# Mutating a minibinder against a bacterial GatB/YqeY protein

The binder covers a helical face and an adjoining loop of its target, a bacterial GatB/YqeY domain-containing protein. Two helices of the 84-residue design lie against this surface.

Target sequence: MFDQIQNDMKTALKNGEKIKANTLRLLISKLKNKAIEVGSSLDEKQILQVIQKTAKQHKESIRMYKDGNREDLVKQEQAELDIVEEYLPSMMSEEEVNTVVESIIQETGATTMADFGKVMPQVMKKGAGKIDGSIAQSILKSKLS

Starting binder: SYNFVLAVVADPNPTPREIEMAKKLLKSYMDDNDAQIDVKFKRLVALKKAGKKDSDPEVKELKAELRELVRQLSENIYLLIKLQ

Here is the predicted structure of the unmutated complex.
């Protein structure tokens, strides 16, 4: 994955894609800093963690710029976020998570919050890493209350 | 010099020639940063494979040098973005 990001940055430079090249340069810098901290080449999980943190920082900046009525900066930050998110697995929508939660409830026969600890791990396993735990928890609590 | 780059970035109305020169200098500094990071990171990995711990003085010094080089690289990327 790291080599792919480096190649994509070089391709963006050759194609004159300034925003993409610069966004990827900064991401590569963050990945290098993490590799120095660890003292070894990063595995895919570690790379994804850096990318996820970077995406979160972009989302926080967008919220701040919206609060400050800076739509010019929102557009710029959103373009950078879109580039970074291309390397993340597609997360399930709330509607898709709701479908999974309902399926596991039906499969387990769960009816109350006493079943939460039994159901929640099965929901997260079924999602194969694509379910936001906060969304799943909120939906499950709503259904079991 | 690096002071020239900083002056151009701070100038509200730099000439096109000044911008071009500052971009060229930044790209050269970034290439030098990357080359040094590559060499020092390979050494860090070799020390860790040889069983050296993070408490080892040579590992500590090397990590500090690497972190400073990455900080400089990130700063230079930011300056380049401002000139584009």
């Amino acid at each position: 994955m790291f080599d792919q990001i480096q190649n994509d940055m070089k391709t963006a430079l050759k194609n004159g894609e300034k925003i993409k090249a610069n966004t990827l340069r900064l991401l590569i810098s963050k990945l290098k800093n993490k590799a120095i901290e660890v003292g070894s080449s990063l595995d895919e999980k570690q790379i994804l963690q850096v990318i996820q943190k970077t995406a979160k920082q972009h989302k926080e900046s967008i919220r701040m710029y919206k609060d400050g009525n800076r739509e010019d900066l929102v557009k710029q930050e959103q373009a950078e976020l879109d580039i970074v998110e291309e390397y993340l697995p597609s997360m399930m929508s709330e509607e898709e998570v709701n479908t999974v939660v309902e399926s596991i409830i039906q499969e387990t026969g769960a009816t109350t919050m006493a079943d939460f600890g039994k159901v929640m791990p099965q929901v997260m396993k079924k999602g194969a890493g694509k379910i936001d735990g906060s969304i799943a928890q909120s939906i499950l609590k709503s259904k079991l209350s | 010099s690096y002071n020239f780059v900083l002056a151009v970035v701070a100038d509200p109305n730099p000439t096109p020639r000044e911008i071009e020169m500052a971009k060229k200098l930044l790209k050269s500094y970034m290439d030098d940063n990357d080359a040094q990071i590559d060499v020092k990171f390979k050494r860090l990995v070799a020390l860790k494979k040889a069983g050296k711990k993070d408490s080892d003085p040579e590992v500590k010094e090397l990590k500090a040098e690497l972190r400073e080089l990455v900080r400089q690289l990130s700063e230079n990327i930011y300056l380049l973005i401002k000139l584009q």

All structures and outcomes here are computed predictions, untested by experiment. Each mutant is made from, and compared with, the best design so far, called the parent.

## 1. L66K and R67E

Q: What would you expect L66K with R67E to do to binding?

A: Probably weaken it greatly. Binder L66 rests on target I36, which R67 grazes, and the mutant has no reliable placement. Burying lysine's charge against isoleucine may be costly, but R67E could contribute.

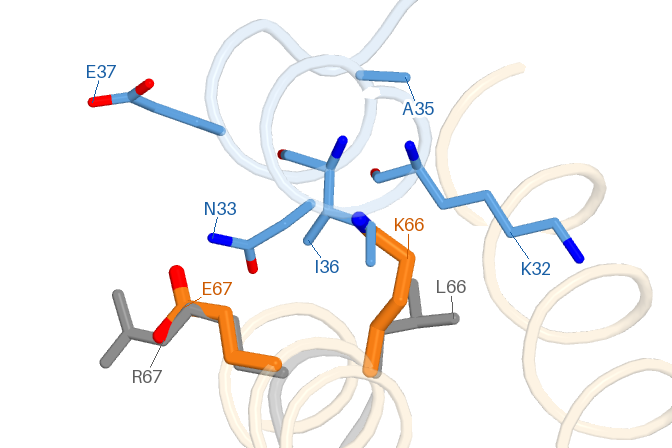
L66K and R67E overlaid on the parent's pose near target I36, with old side chains gray, new ones orange and target residues blue. Throughout, dashed lines are the polar contacts of just the one model drawn; a bond that most other predictions lack is treated as absent in the text.

## 2. D34L and Q84M

Q: What's the effect of D34L with Q84M?

A: Strongly negative, in the prediction. Binder D34 forms a salt bridge with target K32, and Q84 hydrogen-bonds to target N22. Hydrophobic replacements suit neither role, and no convincing complex forms.

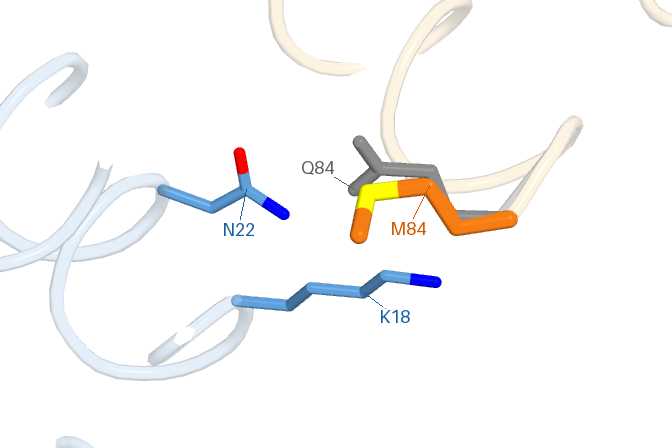
Q84M overlaid on the parent's pose near target K18 and N22.

## 3. K27G

Q: Does K27G disrupt association with the target?

A: No, predicted association improves, and this becomes the parent. Neither lysine nor glycine touches the target consistently, so contacts do not explain the gain.

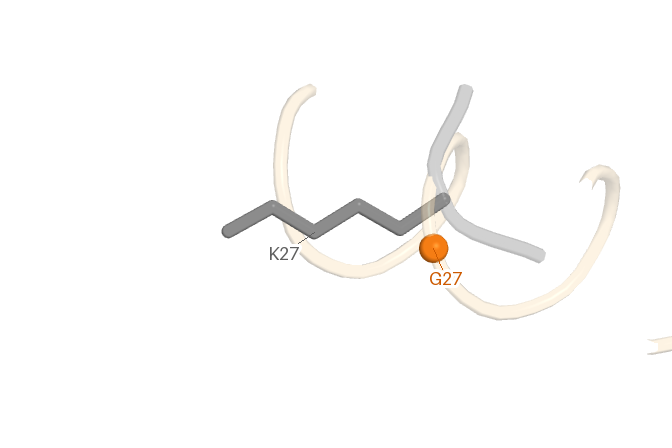
K27G, with no target residue nearby.

## 4. V70R and I81A

Q: Weaker or stronger: the binder with V70R and I81A?

A: Much weaker, as modelled, with no dependable pose. Binder V70 sits against target S29 and N33, and I81 against target N22. Arginine may crowd the first site while alanine underfills the second.

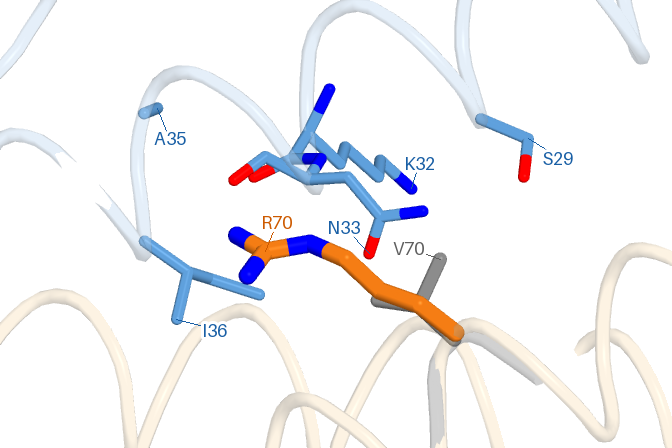
V70R overlaid on the parent's pose near target S29, K32 and N33.

## 5. P14A

Q: Is binding lost with P14A?

A: No, it's predicted to be preserved. This binder loop position makes no lasting target contact before or after, and the parent stays.

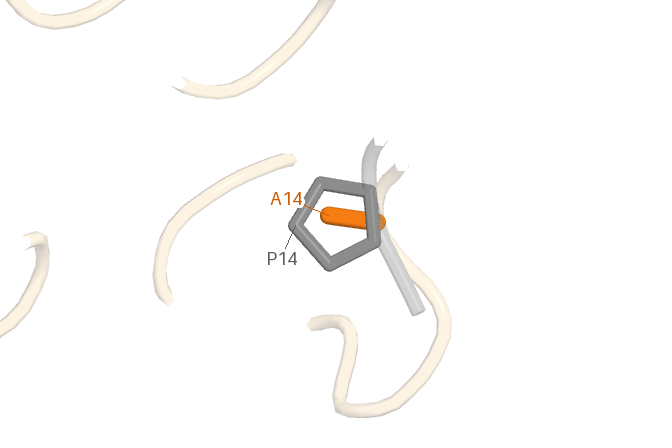
P14A, with no target residue nearby.

## 6. V70K

Q: What should V70K do to binding, if anything?

A: Probably weaken it severely. Replacing the valine that meets target S29 and N33 is enough to leave the pose uncertain. A long, positive side chain may fit poorly so near target K32.

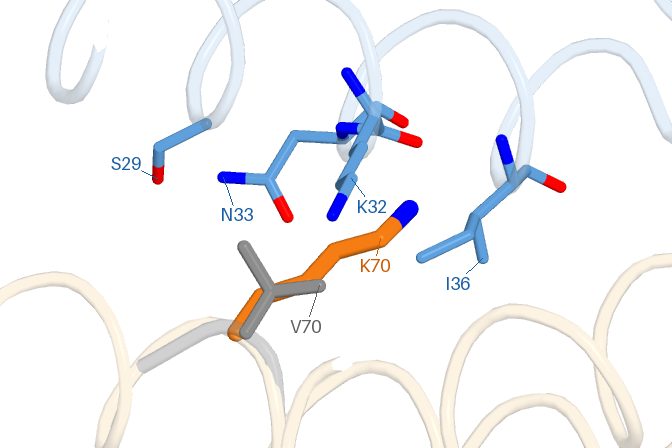
V70K overlaid on the parent's pose near target S29, K32 and N33.

## 7. L66F and L80M

Q: What's the predicted effect of L66F with L80M?

A: Neutral, so the parent stays. Binder F66 keeps target I36 and adds K32, while M80 trades glancing contacts with target N22 and R25 for L13. The pose shifts and binder D34 loses its salt bridge, perhaps offsetting the added packing.

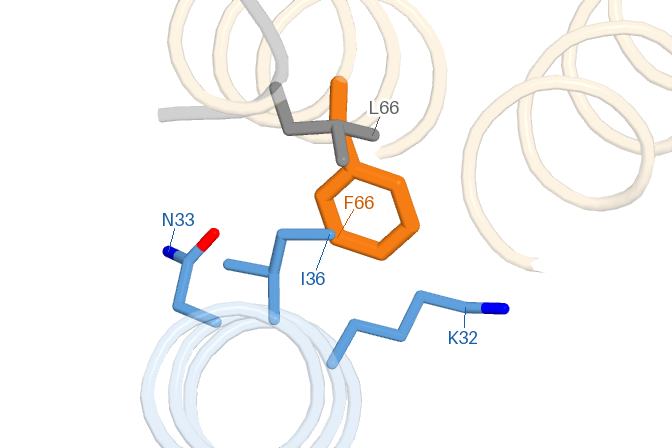
L66F beside target K32, N33 and I36.

## 8. L44F and L66D

Q: Do L44F and L66D disrupt association?

A: No, modelled association is about unchanged, and neither is kept. In a shifted pose, binder F44 touches target I36 as well as G39. D66 still meets target I36, so position 66 need not be hydrophobic, at least alongside F44.

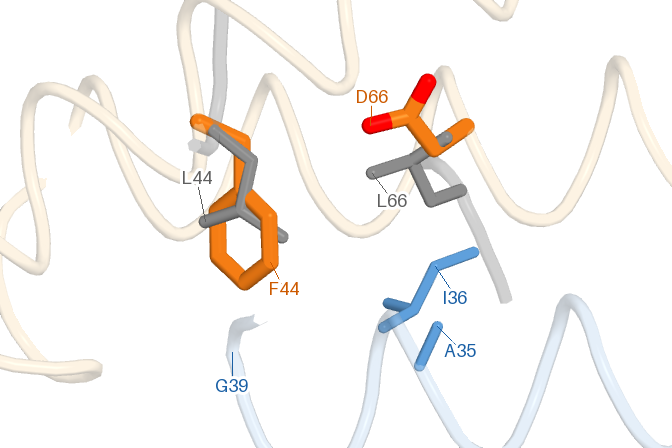
L44F and L66D beside target A35, I36 and G39.

## 9. K63R

Q: Weaker or stronger with K63R?

A: Neither, by prediction, so lysine stays. Both residues lean on target I36 and hydrogen-bond to the backbone of E37. Arginine's extra bond to the I36 backbone brings no evident benefit.

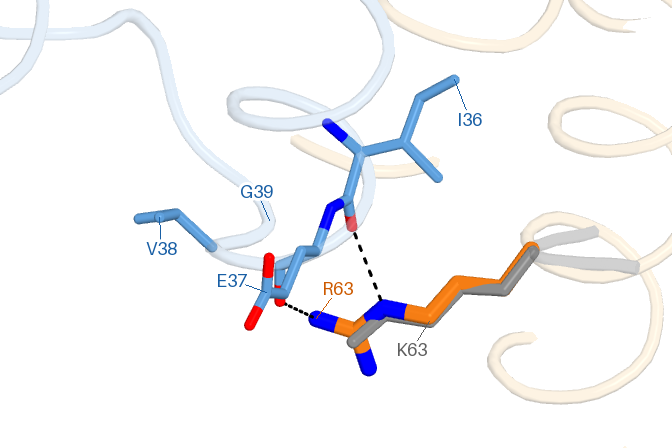
K63R beside target I36 and E37.

## 10. F41L and I81A

Q: Is binding lost with F41L and I81A?

A: Yes, predicted binding declines sharply. Binder L41 retains target A35 and I36 but loses S40, while A81 scarcely reaches target N22. Thinner packing at both ends of the interface is a plausible cause.

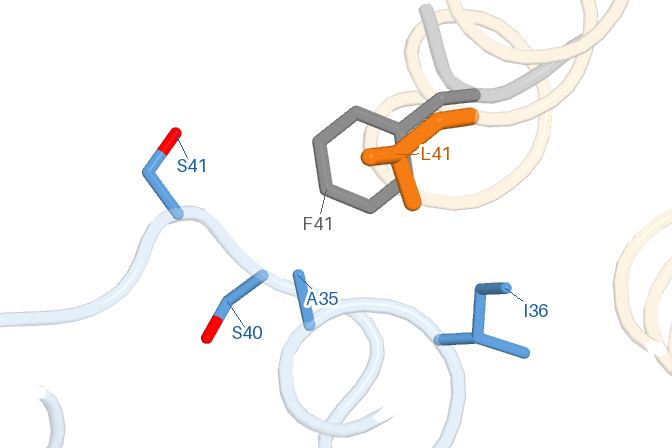
F41L beside target A35, I36 and S40.

## 11. D34N and L66K

Q: What would you expect from D34N with L66K?

A: Probably far weaker binding, with no settled pose. Asparagine removes the charge paired with target K32, and lysine brings a positive charge beside target I36. Either could be responsible.

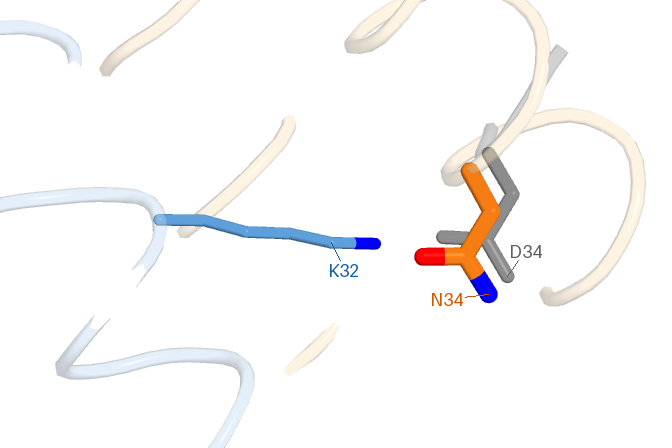
D34N overlaid on the parent's pose near target K32.

## 12. Y78Q and I81Q

Q: What's the effect of Y78Q with I81Q?

A: Negative, as computed. Binder Y78 lies against target L26, which glutamine only brushes, while Q81 still meets target N22. Losing hydrophobic surface may explain the decline.

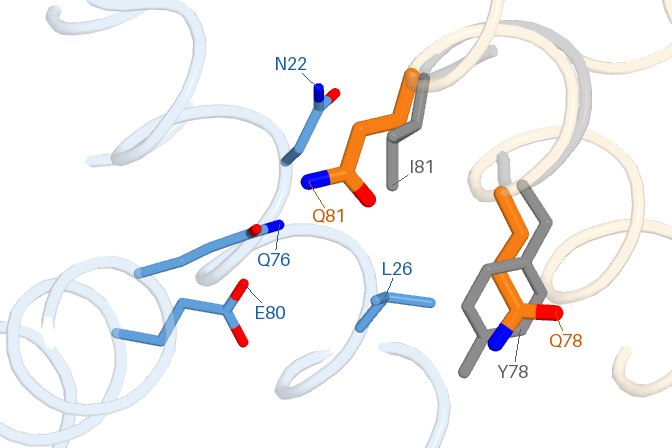
Y78Q and I81Q beside target N22 and L26.

## 13. L44A and I81R

Q: Do L44A and I81R disrupt association?

A: Yes, severely, in the prediction. Binder position 44 moves from target G39 to I36, and R81 leaves target N22 for salt bridges with target E77 and E80. The pose shifts, and the new charge pairs apparently cannot repay the lost contacts.

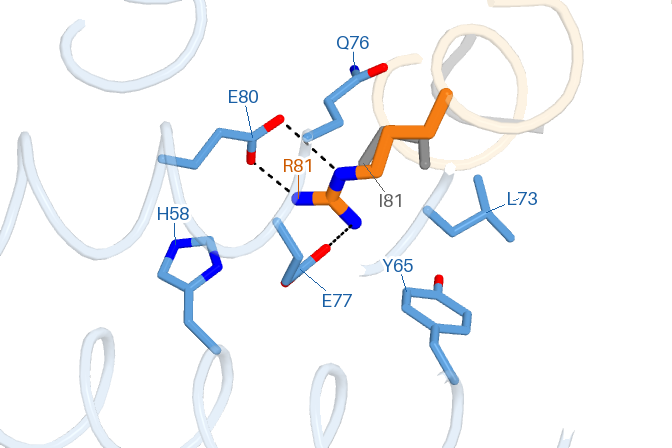
I81R near target Q76, E77 and E80, with the parent overlaid on the new pose.

## 14. V45L and R67K

Q: Weaker or stronger with V45L and R67K?

A: Neither, as modelled, and the parent stays. Binder L45 meets target S40 more fully than valine does, but binder L44 loses target G39. K67, like arginine, only skims target I36.

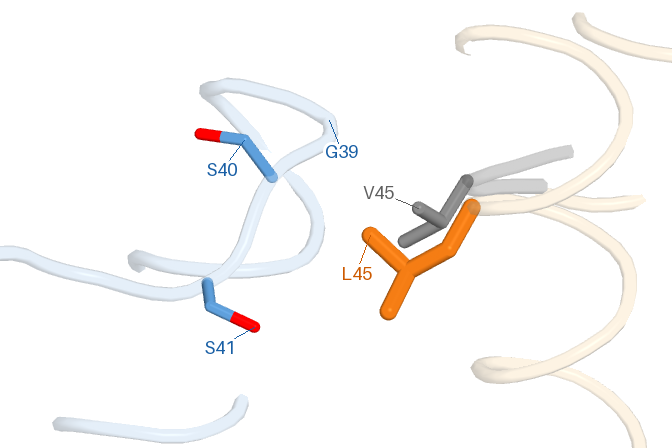
V45L beside target G39, S40 and S41.

## 15. D34K and K48I

Q: Is binding lost with D34K and K48I?

A: Yes, computed binding falls steeply, leaving no trustworthy pose. D34K turns attraction to target K32 into likely repulsion, though replacing binder K48, which touches target G39, may also matter.

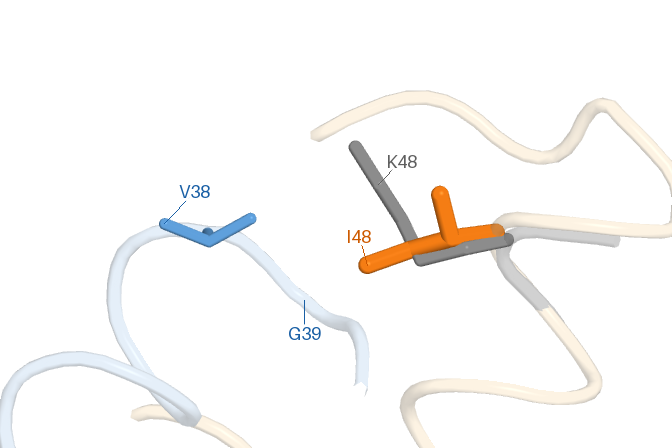
K48I overlaid on the parent's pose near target V38 and G39.

## 16. V70Y and I81L

Q: What would you expect V70Y with I81L to do to binding?

A: Probably weaken it. Binder position 70 moves from target S29 and N33 to K32 and I36, while L81 adds target L13 and A21. Tyrosine's bulk may drive the accompanying shift, which costs contacts at binder D34, Y78 and Q84.

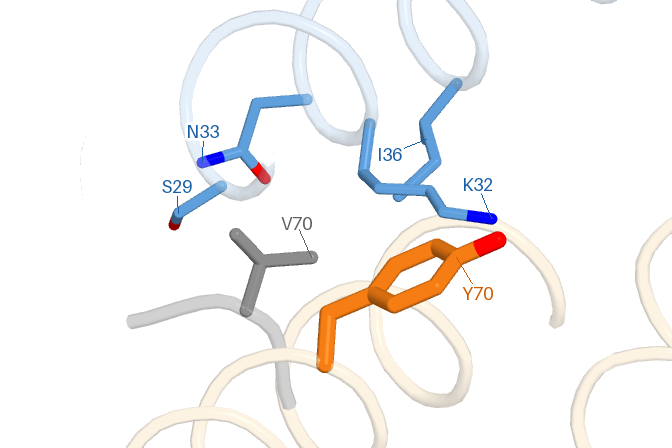
V70Y beside target S29, K32, N33 and I36.

## 17. F41I and V45T

Q: What's the predicted effect of F41I with V45T?

A: Positive, and both are carried forward. Binder I41 keeps target A35, I36 and S40. Where valine only grazes the loop, threonine hydrogen-bonds to the backbone of target G39. That bond may help, but neither mutation is tested alone, and contacts elsewhere also change.

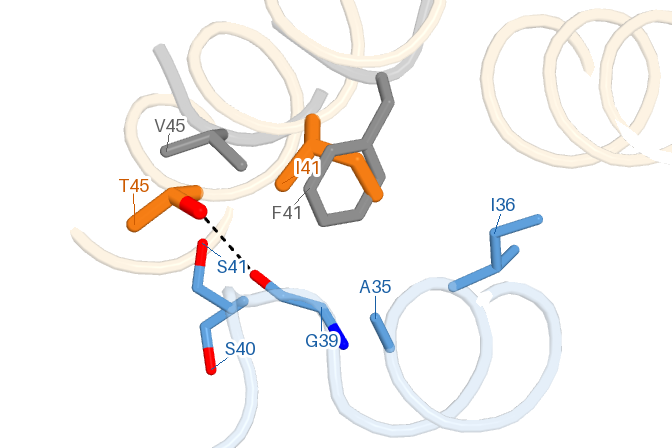
F41I and V45T beside target A35, I36, G39 and S40.

## 18. I41F and R67Y

Q: Do I41F and R67Y disrupt association?

A: No, predicted association is promoted, and both are kept. The restored binder F41 adds target S41, and Y67 covers target N33 as well as I36. Broader aromatic packing may explain the gain, which comes despite losing binder D34's salt bridge.

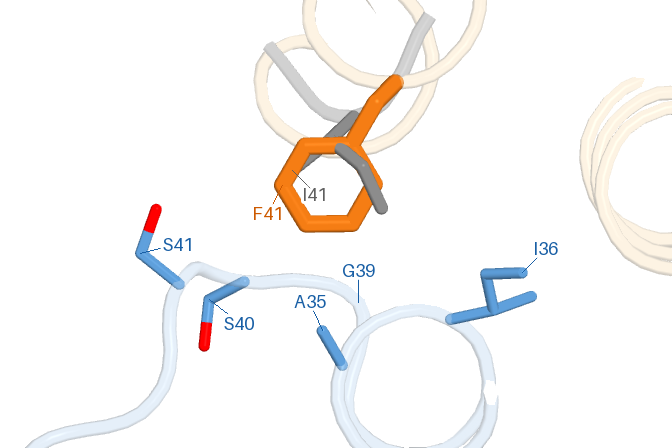
I41F beside target A35, I36, S40 and S41.

## The final design

Mutant 18 is the best overall and is predicted to bind far better than the starting design. It carries K27G, V45T and R67Y.

Final binder: SYNFVLAVVADPNPTPREIEMAKKLLGSYMDDNDAQIDVKFKRLTALKKAGKKDSDPEVKELKAELYELVRQLSENIYLLIKLQ

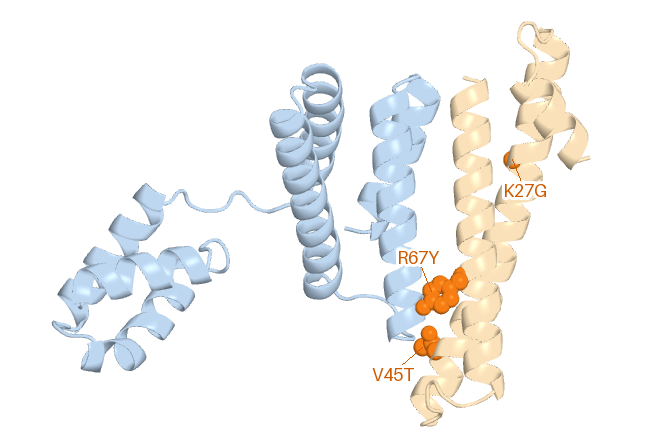
The final complex, with the target pale blue, the binder pale orange and side chains that differ from the start as orange spheres.

## What this target wants

The predictions favor surrounding target I36 with aromatic and aliphatic surface, supplied by binder F41, L44, K63, L66 and Y67. They also favor hydrogen-bond donors for the target backbone: binder T45 for G39 and binder K63 for E37. Position 66 tolerates phenylalanine or aspartate in the pairs tried, whereas both mutants with lysine there fare badly.

Further along, the favored binder keeps a compact V70 against target S29 and K32, and a small, polar S74 bonded to target R25 and S29. Binder I77, Y78, L80 and I81 lay hydrophobic surface over the patch around target M9, L13, N22 and R25.

The clearest thing to avoid is a long, positive side chain at binder position 70. Every mutant replacing D34 or I81 is also predicted to bind worse, although each carries a second mutation and the D34 salt bridge itself appears dispensable. New contacts that come with a shifted pose bring no predicted gain here.